The target is a UPF0033 domain-containing protein from Actinomycetes, possibly just one domain of it. Its site combines helical surface with neighboring loops, and the binder is a nanobody.

Target sequence: MSHVVDARGKRCPLPVIMLAKLAANQPPGTRIEVLADDPAAAVDIPAWCRMRGHTFVAAAGDAYTVELKG

Starting nanobody: QVQLVESGGGMVQPGGSLRLSCAASGFDFDFYAMAWVRRAPGKGPEWVSTIIVDGSTTYYADSVKGRFTISRDNAKNTLYLQMNSLKPEDTALYYCARGRGLSYGRSLRDLDYWGQGTQVTVSS

Structure prediction before any mutation:
């Protein structure tokens, strides 16, 4: 079972807000995939990871994978 | 909905100081870079300063560097601008504005909501 935030059609920072809300309920080490088509997400999602100490794992097309610190 | 309410403007002599505040509501303040923009009489808007979401990085227009300090208190949903060594050229309507993202807001194009502004007048 995967943790997926589908934020396609949302403008930033909404994809990051949605990601943060899901992340608050997850244990360390959880991987979350964010689907976002706002080009700003390519900047904001890695920035959020850096600010919170999470790992930005990968980006491919509209999909961004992050891993929560732990 | 989104509200940005500026305060702290007024009349001050050259060389004086003022501290502007911006109370934010209706959105998740700590996910948005925030900016100050000013509009002098007869002129278009001019970006003044930006602070990113956690306050760790600040940017300033060359015309205010060394004199103005932007800060934020995310616990109080409040943005500040400390203005020192004020000059007549600083006379303007000062707006609090919200950036479209965590680090954006150094260009007027990146600012999606603006307050009503607070007047700063520097005159002897």
């Amino acid at each position: 079972m995967s943790h997926v935030v589908d934020a396609r059609g949302k403008r930033c920072p909404l994809p990051v807000i949605m990601l943060a809300k899901l992340a608050a309920n997850q244990p360390p080490g959880t991987r979350i995939e964010v689907l976002a088509d706002d080009p700003a997400a390519a900047v904001d999602i890695p920035a959020w990871c850096r600010m919170r100490g999470h790992t930005f794992v990968a980006a491919a097309g509209d999909a961004y994978t992050v891993e929560l610190k732990g | 909905q989104v509200q940005l309410v500026e305060s702290g403007g007024g009349m001050v002599q050259p060389g004086g100081s003022l501290r502007l505040s911006c109370a934010a509501s209706g959105f998740d303040f700590d996910f948005y870079a925030m900016a100050w923009v000013r509009r002098a009489p007869g002129k278009g808007p001019e970006w003044v300063s930006t602070i990113i979401v956690d306050g760790s990085t600040t940017y300033y227009a060359d015309s205010v560097k060394g004199r103005f300090t932007i800060s934020r208190d995310n616990a109080k949903n409040t943005l500040y601008l400390q203005m020192n060594s004020l000059k007549p050229e600083d006379t303007a309507l000062y707006y609090c504005a919200r950036g479209r993202g965590l680090s954006y807001g150094r260009s007027l194009r990146d600012l999606d909501y603006w307050g009503q502004g607070t007047q700063v007048t520097v005159s002897s």

Numbering runs sequentially along each chain, without an antibody scheme. The target's helices present Val16, Ile17, Ala20, Ala40, Val43, Asp44, Ala47, Trp48 and Met51, while its loops supply Arg11, Cys12, Pro13 and Asp38. Every structure and binding outcome here is a prediction from a modeled interface, not a measurement.

What happens with p.Val53Phe + p.Ser103Thr? In the starting nanobody, Val53 in CDR2 rests on target Met51, and Ser103 in CDR3 grazes target Asp44, Ala47 and Met51.

Result: Predicted binding is improved, and both changes are kept. Phe53 covers target Ala47 and Met51, while Thr103 meets target Val43 and hydrogen-bonds to Asp44 through backbone and side chain. Binder Leu102 also gains target Pro13. Fuller packing may explain the gain, though neither change can be credited alone.

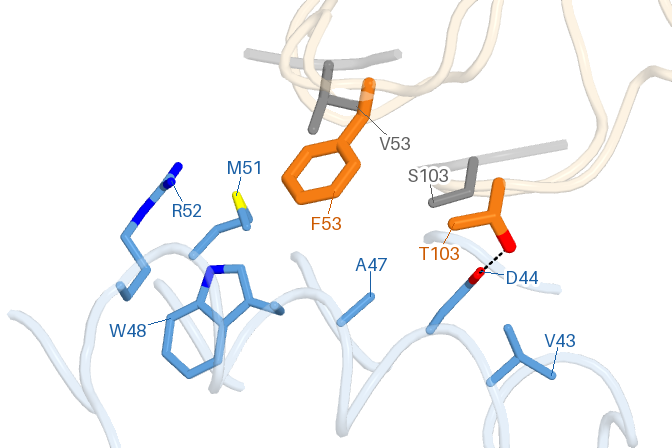
The changes p.Val53Phe + p.Ser103Thr near target Val43, Asp44, Ala47 and Met51, with old side chains gray, new ones orange and target residues blue. These views use one predicted model apiece and draw its polar contacts as dashes; the text goes by what most predictions agree on, which may be fewer bonds.

How does p.Phe53Arg fare, putting a charge where the ring lies against target Ala47 and Met51?

Result: Predicted binding is greatly reduced, and the variant cannot be placed reliably. Arginine probably suits this nonpolar patch poorly.

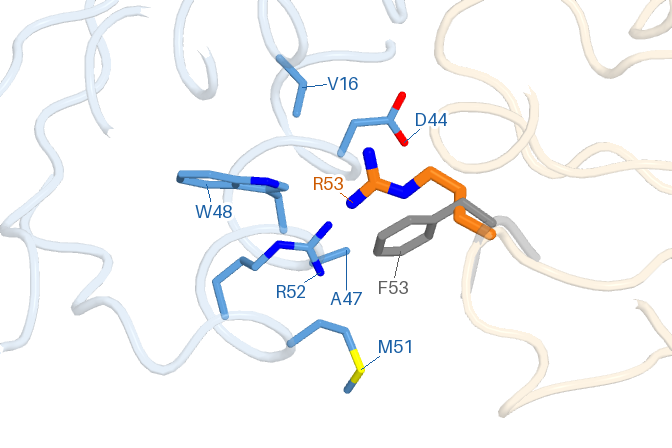
The p.Phe53Arg variant laid onto the earlier pose, near target Ala47, Trp48 and Met51.

Gly101 in CDR3 only brushes target Cys12, Pro13 and Asp44. What does adding a side chain with p.Gly101Gln do?

Result: It is expected to hurt, and no dependable pose emerges. The loop may need glycine's small size or backbone freedom.

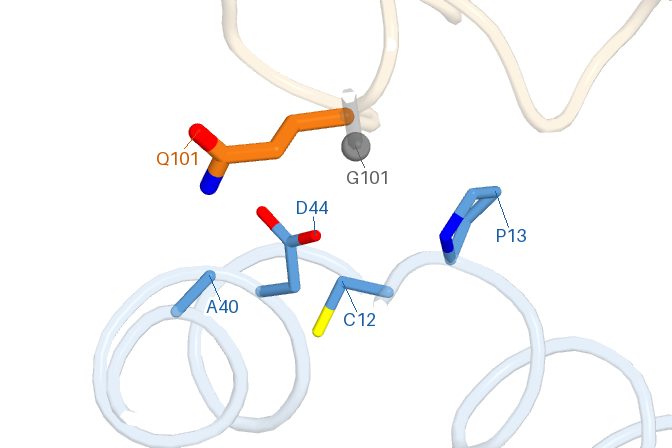
The change p.Gly101Gln beside target Cys12, Pro13 and Asp44.

Asp54 in CDR2 leans on target Met51. What follows from making it nonpolar with p.Asp54Ile?

Result: Predicted binding is reduced. Ile54 still touches Met51, but binder Phe53 loses target Ala47, and binder Thr103 loses a hydrogen bond to target Asp44. The change seems to unsettle nearby contacts.

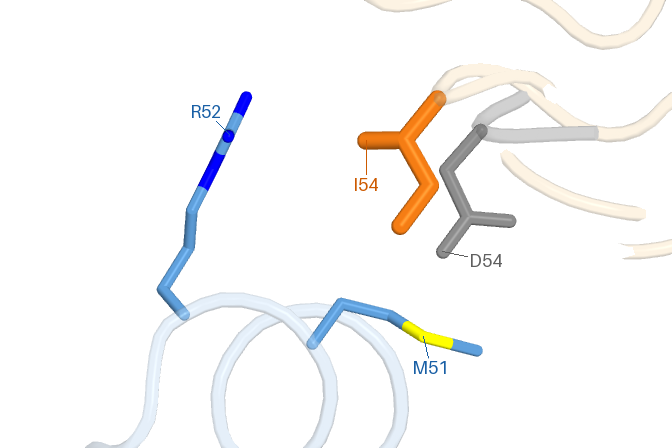
The change p.Asp54Ile beside target Met51 and Arg52.

Leu102 in CDR3 nestles among target Pro13, Val16, Asp44 and Trp48, its backbone hydrogen-bonded to Asp44. What about p.Leu102Tyr?

Result: This is expected to hurt badly, and the nanobody's placement becomes uncertain. A bulky ring with a polar tip likely fits poorly in leucine's space.

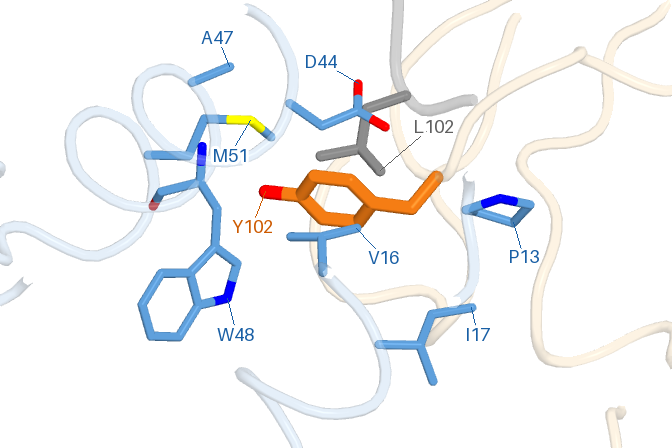
The change p.Leu102Tyr among target Pro13, Val16, Asp44 and Trp48.

What does p.Tyr32Leu do in CDR1, where the tyrosine lies against target Pro13?

Result: Predicted binding is sharply reduced, with no trustworthy pose. Aromatic rings often stack well on proline, and leucine may be unable to replace that flat face.

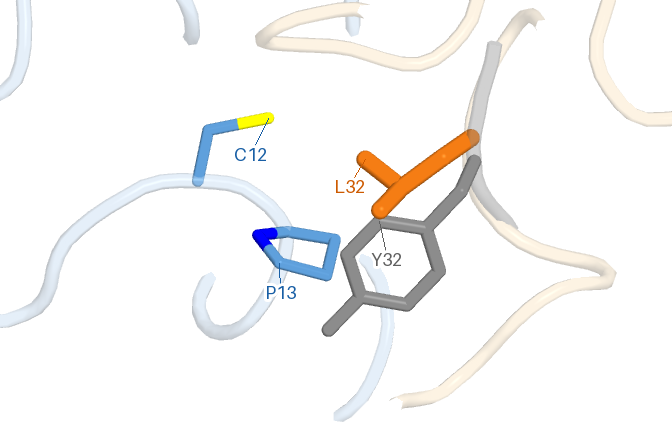
The change p.Tyr32Leu beside target Cys12 and Pro13.

In CDR3, Arg100 now skims target Cys12, Pro13 and Asp38, while Thr103 touches target Val43 and hydrogen-bonds to Asp44. How does p.Arg100His + p.Thr103Ala compare?

Result: Predicted binding is reduced, and the pose is unresolved. Alanine lacks threonine's hydroxyl, a plausible cost, but the histidine could also be responsible.

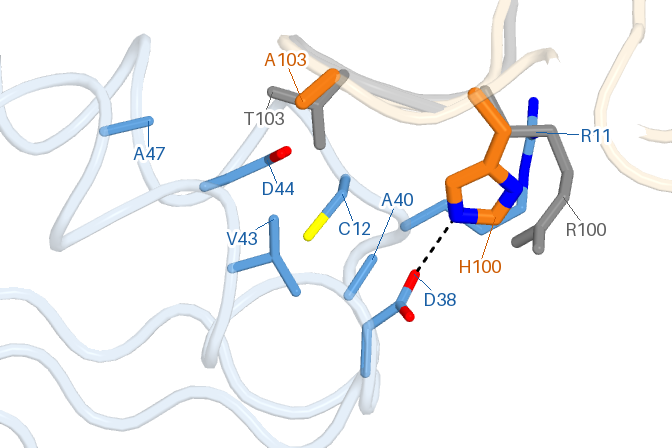
The changes p.Arg100His + p.Thr103Ala near target Cys12, Asp38, Val43 and Asp44.

Tyr104 in CDR3 sits against target Ala40. What comes of p.Tyr104Arg?

Result: It is expected to help, giving a new best design so far. Arg104 makes only light contact with target Asp38 and Ala40, and binder Asp28 regains a starting contact with target Ile17. Attraction to the acidic Asp38 may contribute, though such faint contacts do not settle the reason.

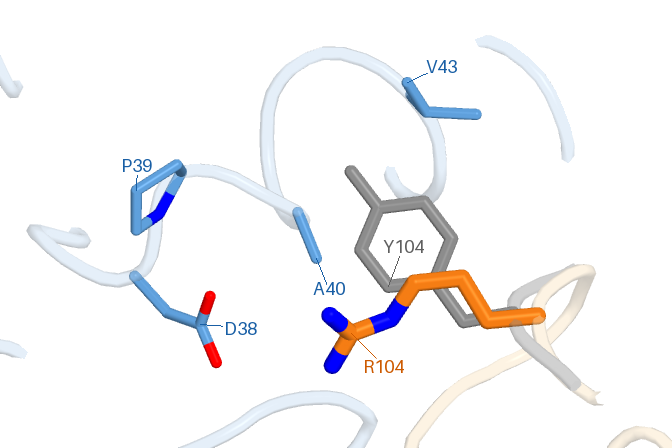
The change p.Tyr104Arg near target Asp38 and Ala40.

What if p.Leu102His places a smaller ring than tyrosine where leucine meets target Pro13, Val16, Asp44 and Trp48?

Result: Predicted binding is greatly reduced, and the model finds no reliable placement. Both rings tried here are flat and partly polar, suggesting that this spot prefers an aliphatic side chain.

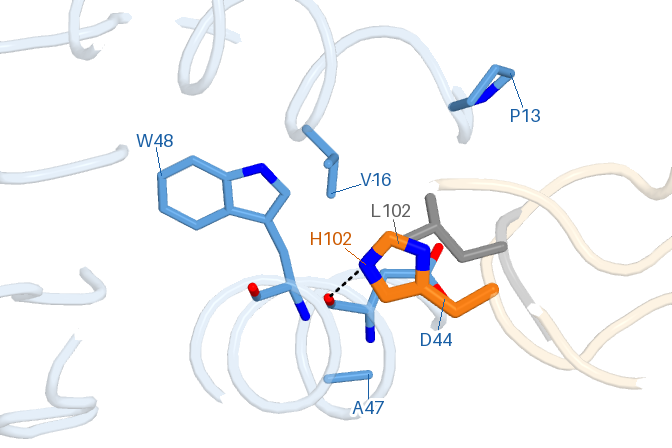
The change p.Leu102His among target Pro13, Val16, Asp44 and Trp48.

In the best design so far, Phe53 rests on target Met51. What does an added hydroxyl, p.Phe53Tyr, bring?

Result: The change is expected to hurt severely. Tyr53 keeps Met51 and hydrogen-bonds to the backbone of target Ala47, but binder Thr103 loses a hydrogen bond to target Asp44. As with arginine, accommodating a polar group here may cost more than it returns.

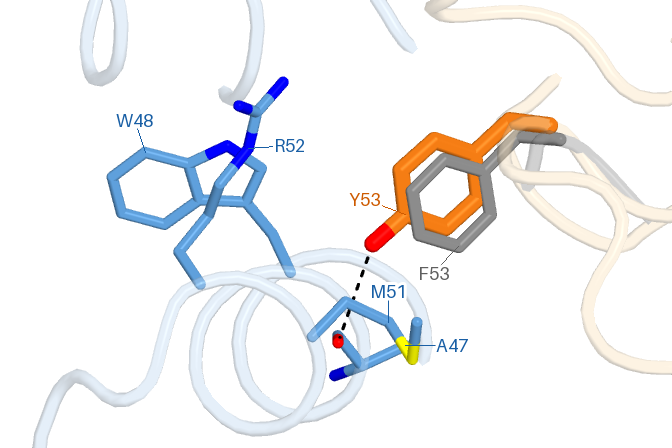
The change p.Phe53Tyr near target Ala47, Trp48 and Met51.

Asp28 in CDR1 touches target Ile17, while Thr57 in CDR2 has no consistent partner. Where does p.Asp28Leu + p.Thr57Arg lead?

Result: Predicted binding is improved, and both changes carry forward. Leu28 lies against Ile17, whereas Arg57 approaches target Arg50, a like charge. Binder Thr103 recovers contact with target Val43 and its backbone hydrogen bond to Asp44. The nonpolar match with Ile17 is a plausible benefit, but this variant does not separate the changes.

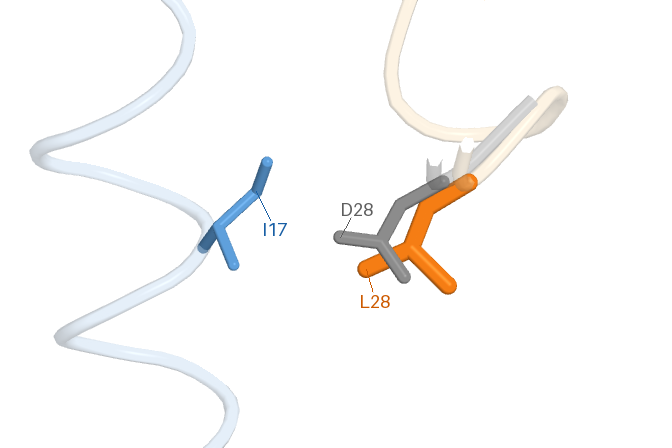
The change p.Asp28Leu beside target Ile17.

Binder Phe53 now contacts target Ala47, Trp48 and Met51, and binder Leu102 still meets target Pro13, Val16, Asp44 and Trp48. What happens with p.Phe53Ile + p.Leu102Asn?

Result: Predicted binding is greatly reduced, leaving no credible pose. Both changes remove nonpolar surface, which probably matters, although their shares are unknown.

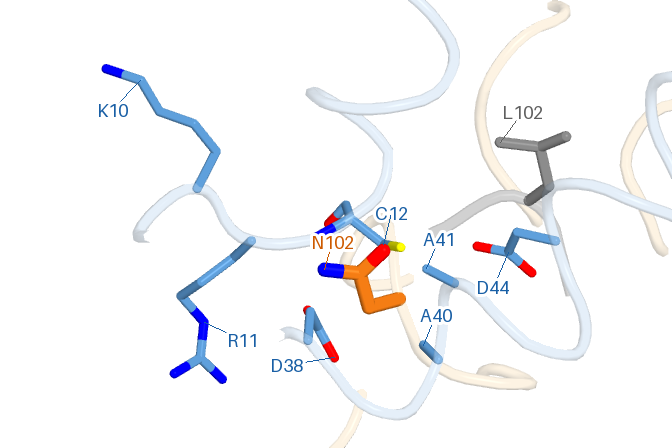
The change p.Leu102Asn, with the variant laid onto the earlier pose and target Arg11, Cys12, Asp38 and Asp44 drawn.

What does p.Leu28Asp do, returning aspartate to the position against target Ile17 while binder Arg57 stays?

Result: It is expected to hurt. Asp28 only grazes Ile17. This variant isolates position 28 and supports the inference that leucine is the better partner for that hydrophobic side chain.

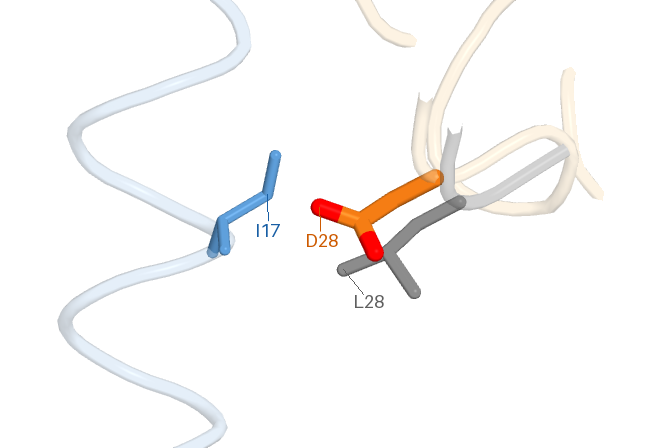
The change p.Leu28Asp beside target Ile17.

Binder Arg57 is near target Arg50, and binder Thr103 engages target Val43 and Asp44. How does p.Arg57Gln + p.Thr103Arg fare?

Result: Predicted binding is strongly reduced. Gln57 has no lasting contact. Arg103 keeps Val43, but lacks the hydrogen bonds to Asp44 and comes close to Arg50, while binder Arg104 loses target Ala40. Lost bonds and charge repulsion are likely costs, though neither change is tested alone.

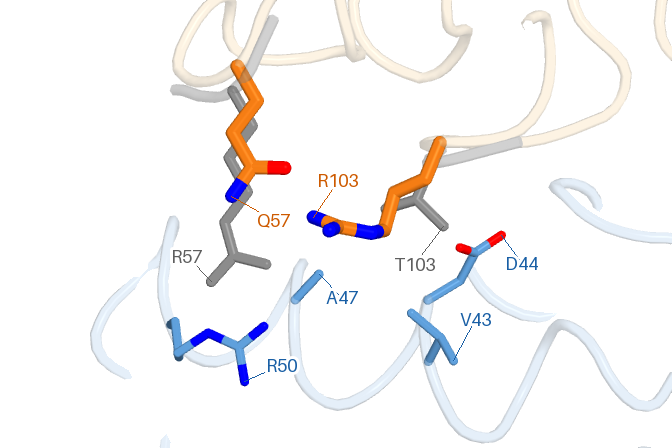
The changes p.Arg57Gln + p.Thr103Arg near target Val43, Asp44 and Arg50.

Binder Arg100 now lies near the positively charged target Arg11, and binder Gly101 brushes target Cys12, Pro13 and Asp44. What about p.Arg100Tyr + p.Gly101Val?

Result: The pair is expected to hurt greatly, and its pose is uncertain. Crowding at position 101 would agree with the glutamine variant, but tyrosine may contribute too.

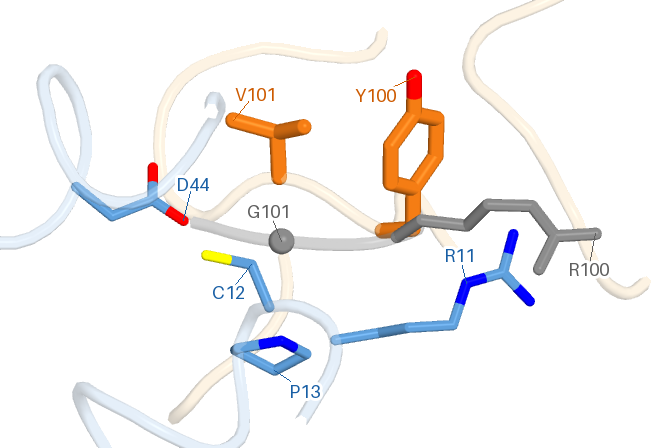
The changes p.Arg100Tyr + p.Gly101Val near target Arg11, Cys12, Pro13 and Asp44.

What follows from p.Tyr32Leu + p.Gly101Arg, replacing the ring on target Pro13 and the glycine that skims target Cys12, Pro13 and Asp44?

Result: Predicted binding is sharply reduced, without a settled pose. Leu32 alone is already very costly in an earlier design, so the effect of Arg101 cannot be read separately.

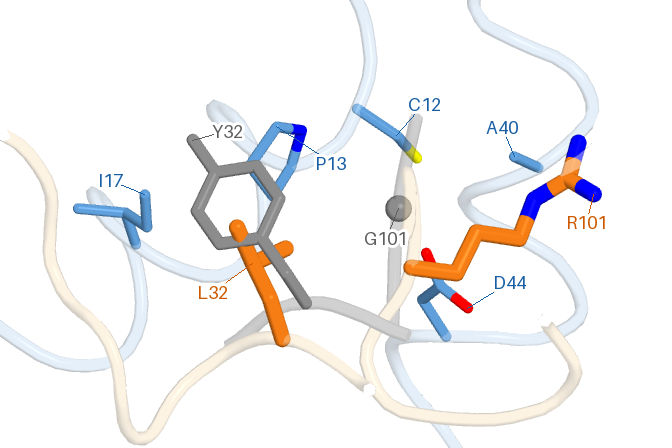
The changes p.Tyr32Leu + p.Gly101Arg near target Cys12, Pro13 and Asp44.

How does p.Arg100Ser fare, shortening the CDR3 side chain that sits near target Arg11?

Result: Predicted binding is improved, and the change is kept. Ser100 lightly touches target Arg11, Cys12 and Pro13, so relief of charge repulsion is a likelier reason than added packing. Histidine and tyrosine could offer similar relief, but their bulk or their accompanying changes may mask it.

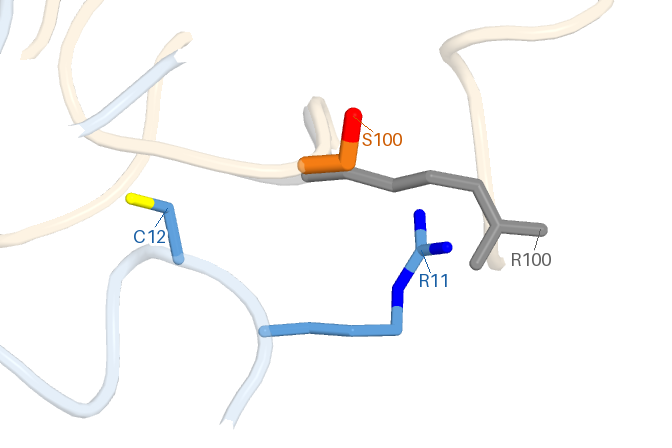
The change p.Arg100Ser beside target Arg11 and Cys12.

This variant is the best overall, with predicted binding greatly improved over the start and a confidently modeled interface. It carries p.Asp28Leu + p.Val53Phe + p.Thr57Arg + p.Arg100Ser + p.Ser103Thr + p.Tyr104Arg.

Final nanobody: QVQLVESGGGMVQPGGSLRLSCAASGFLFDFYAMAWVRRAPGKGPEWVSTIIFDGSRTYYADSVKGRFTISRDNAKNTLYLQMNSLKPEDTALYYCARGSGLTRGRSLRDLDYWGQGTQVTVSS

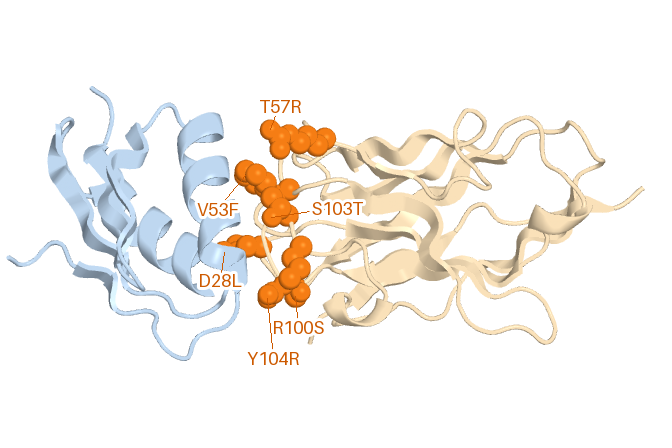
The whole final complex, with the target pale blue, the binder pale orange and side chains that differ from the start as orange spheres.

What, then, does this target want from a binder? The predictions favor a largely nonpolar contact surface. In CDR1, that means Leu28 on target Ile17, aromatic Tyr32 on target Pro13, and Phe31, never varied, across target Pro13, Val16, Ile17 and Ala20. In CDR2, it means Phe53 on target Ala47 and Met51, with binder Asp54 retained alongside.

In CDR3, they favor small, neutral Ser100, glycine at 101, and aliphatic Leu102 against target Pro13, Val16 and Trp48. The Leu102 backbone and Thr103 supply hydrogen bonds to target Asp44. Binder Arg104 forms a salt bridge with target Asp38 in the final model, despite lying near target Arg11. The value of binder Arg57 remains unproven.

The predictions argue against polar groups at binder position 53, polar rings at 102, larger residues at 101, losing the ring at 32, a positive charge at 100, and changes that disturb the hydrogen bonds to target Asp44.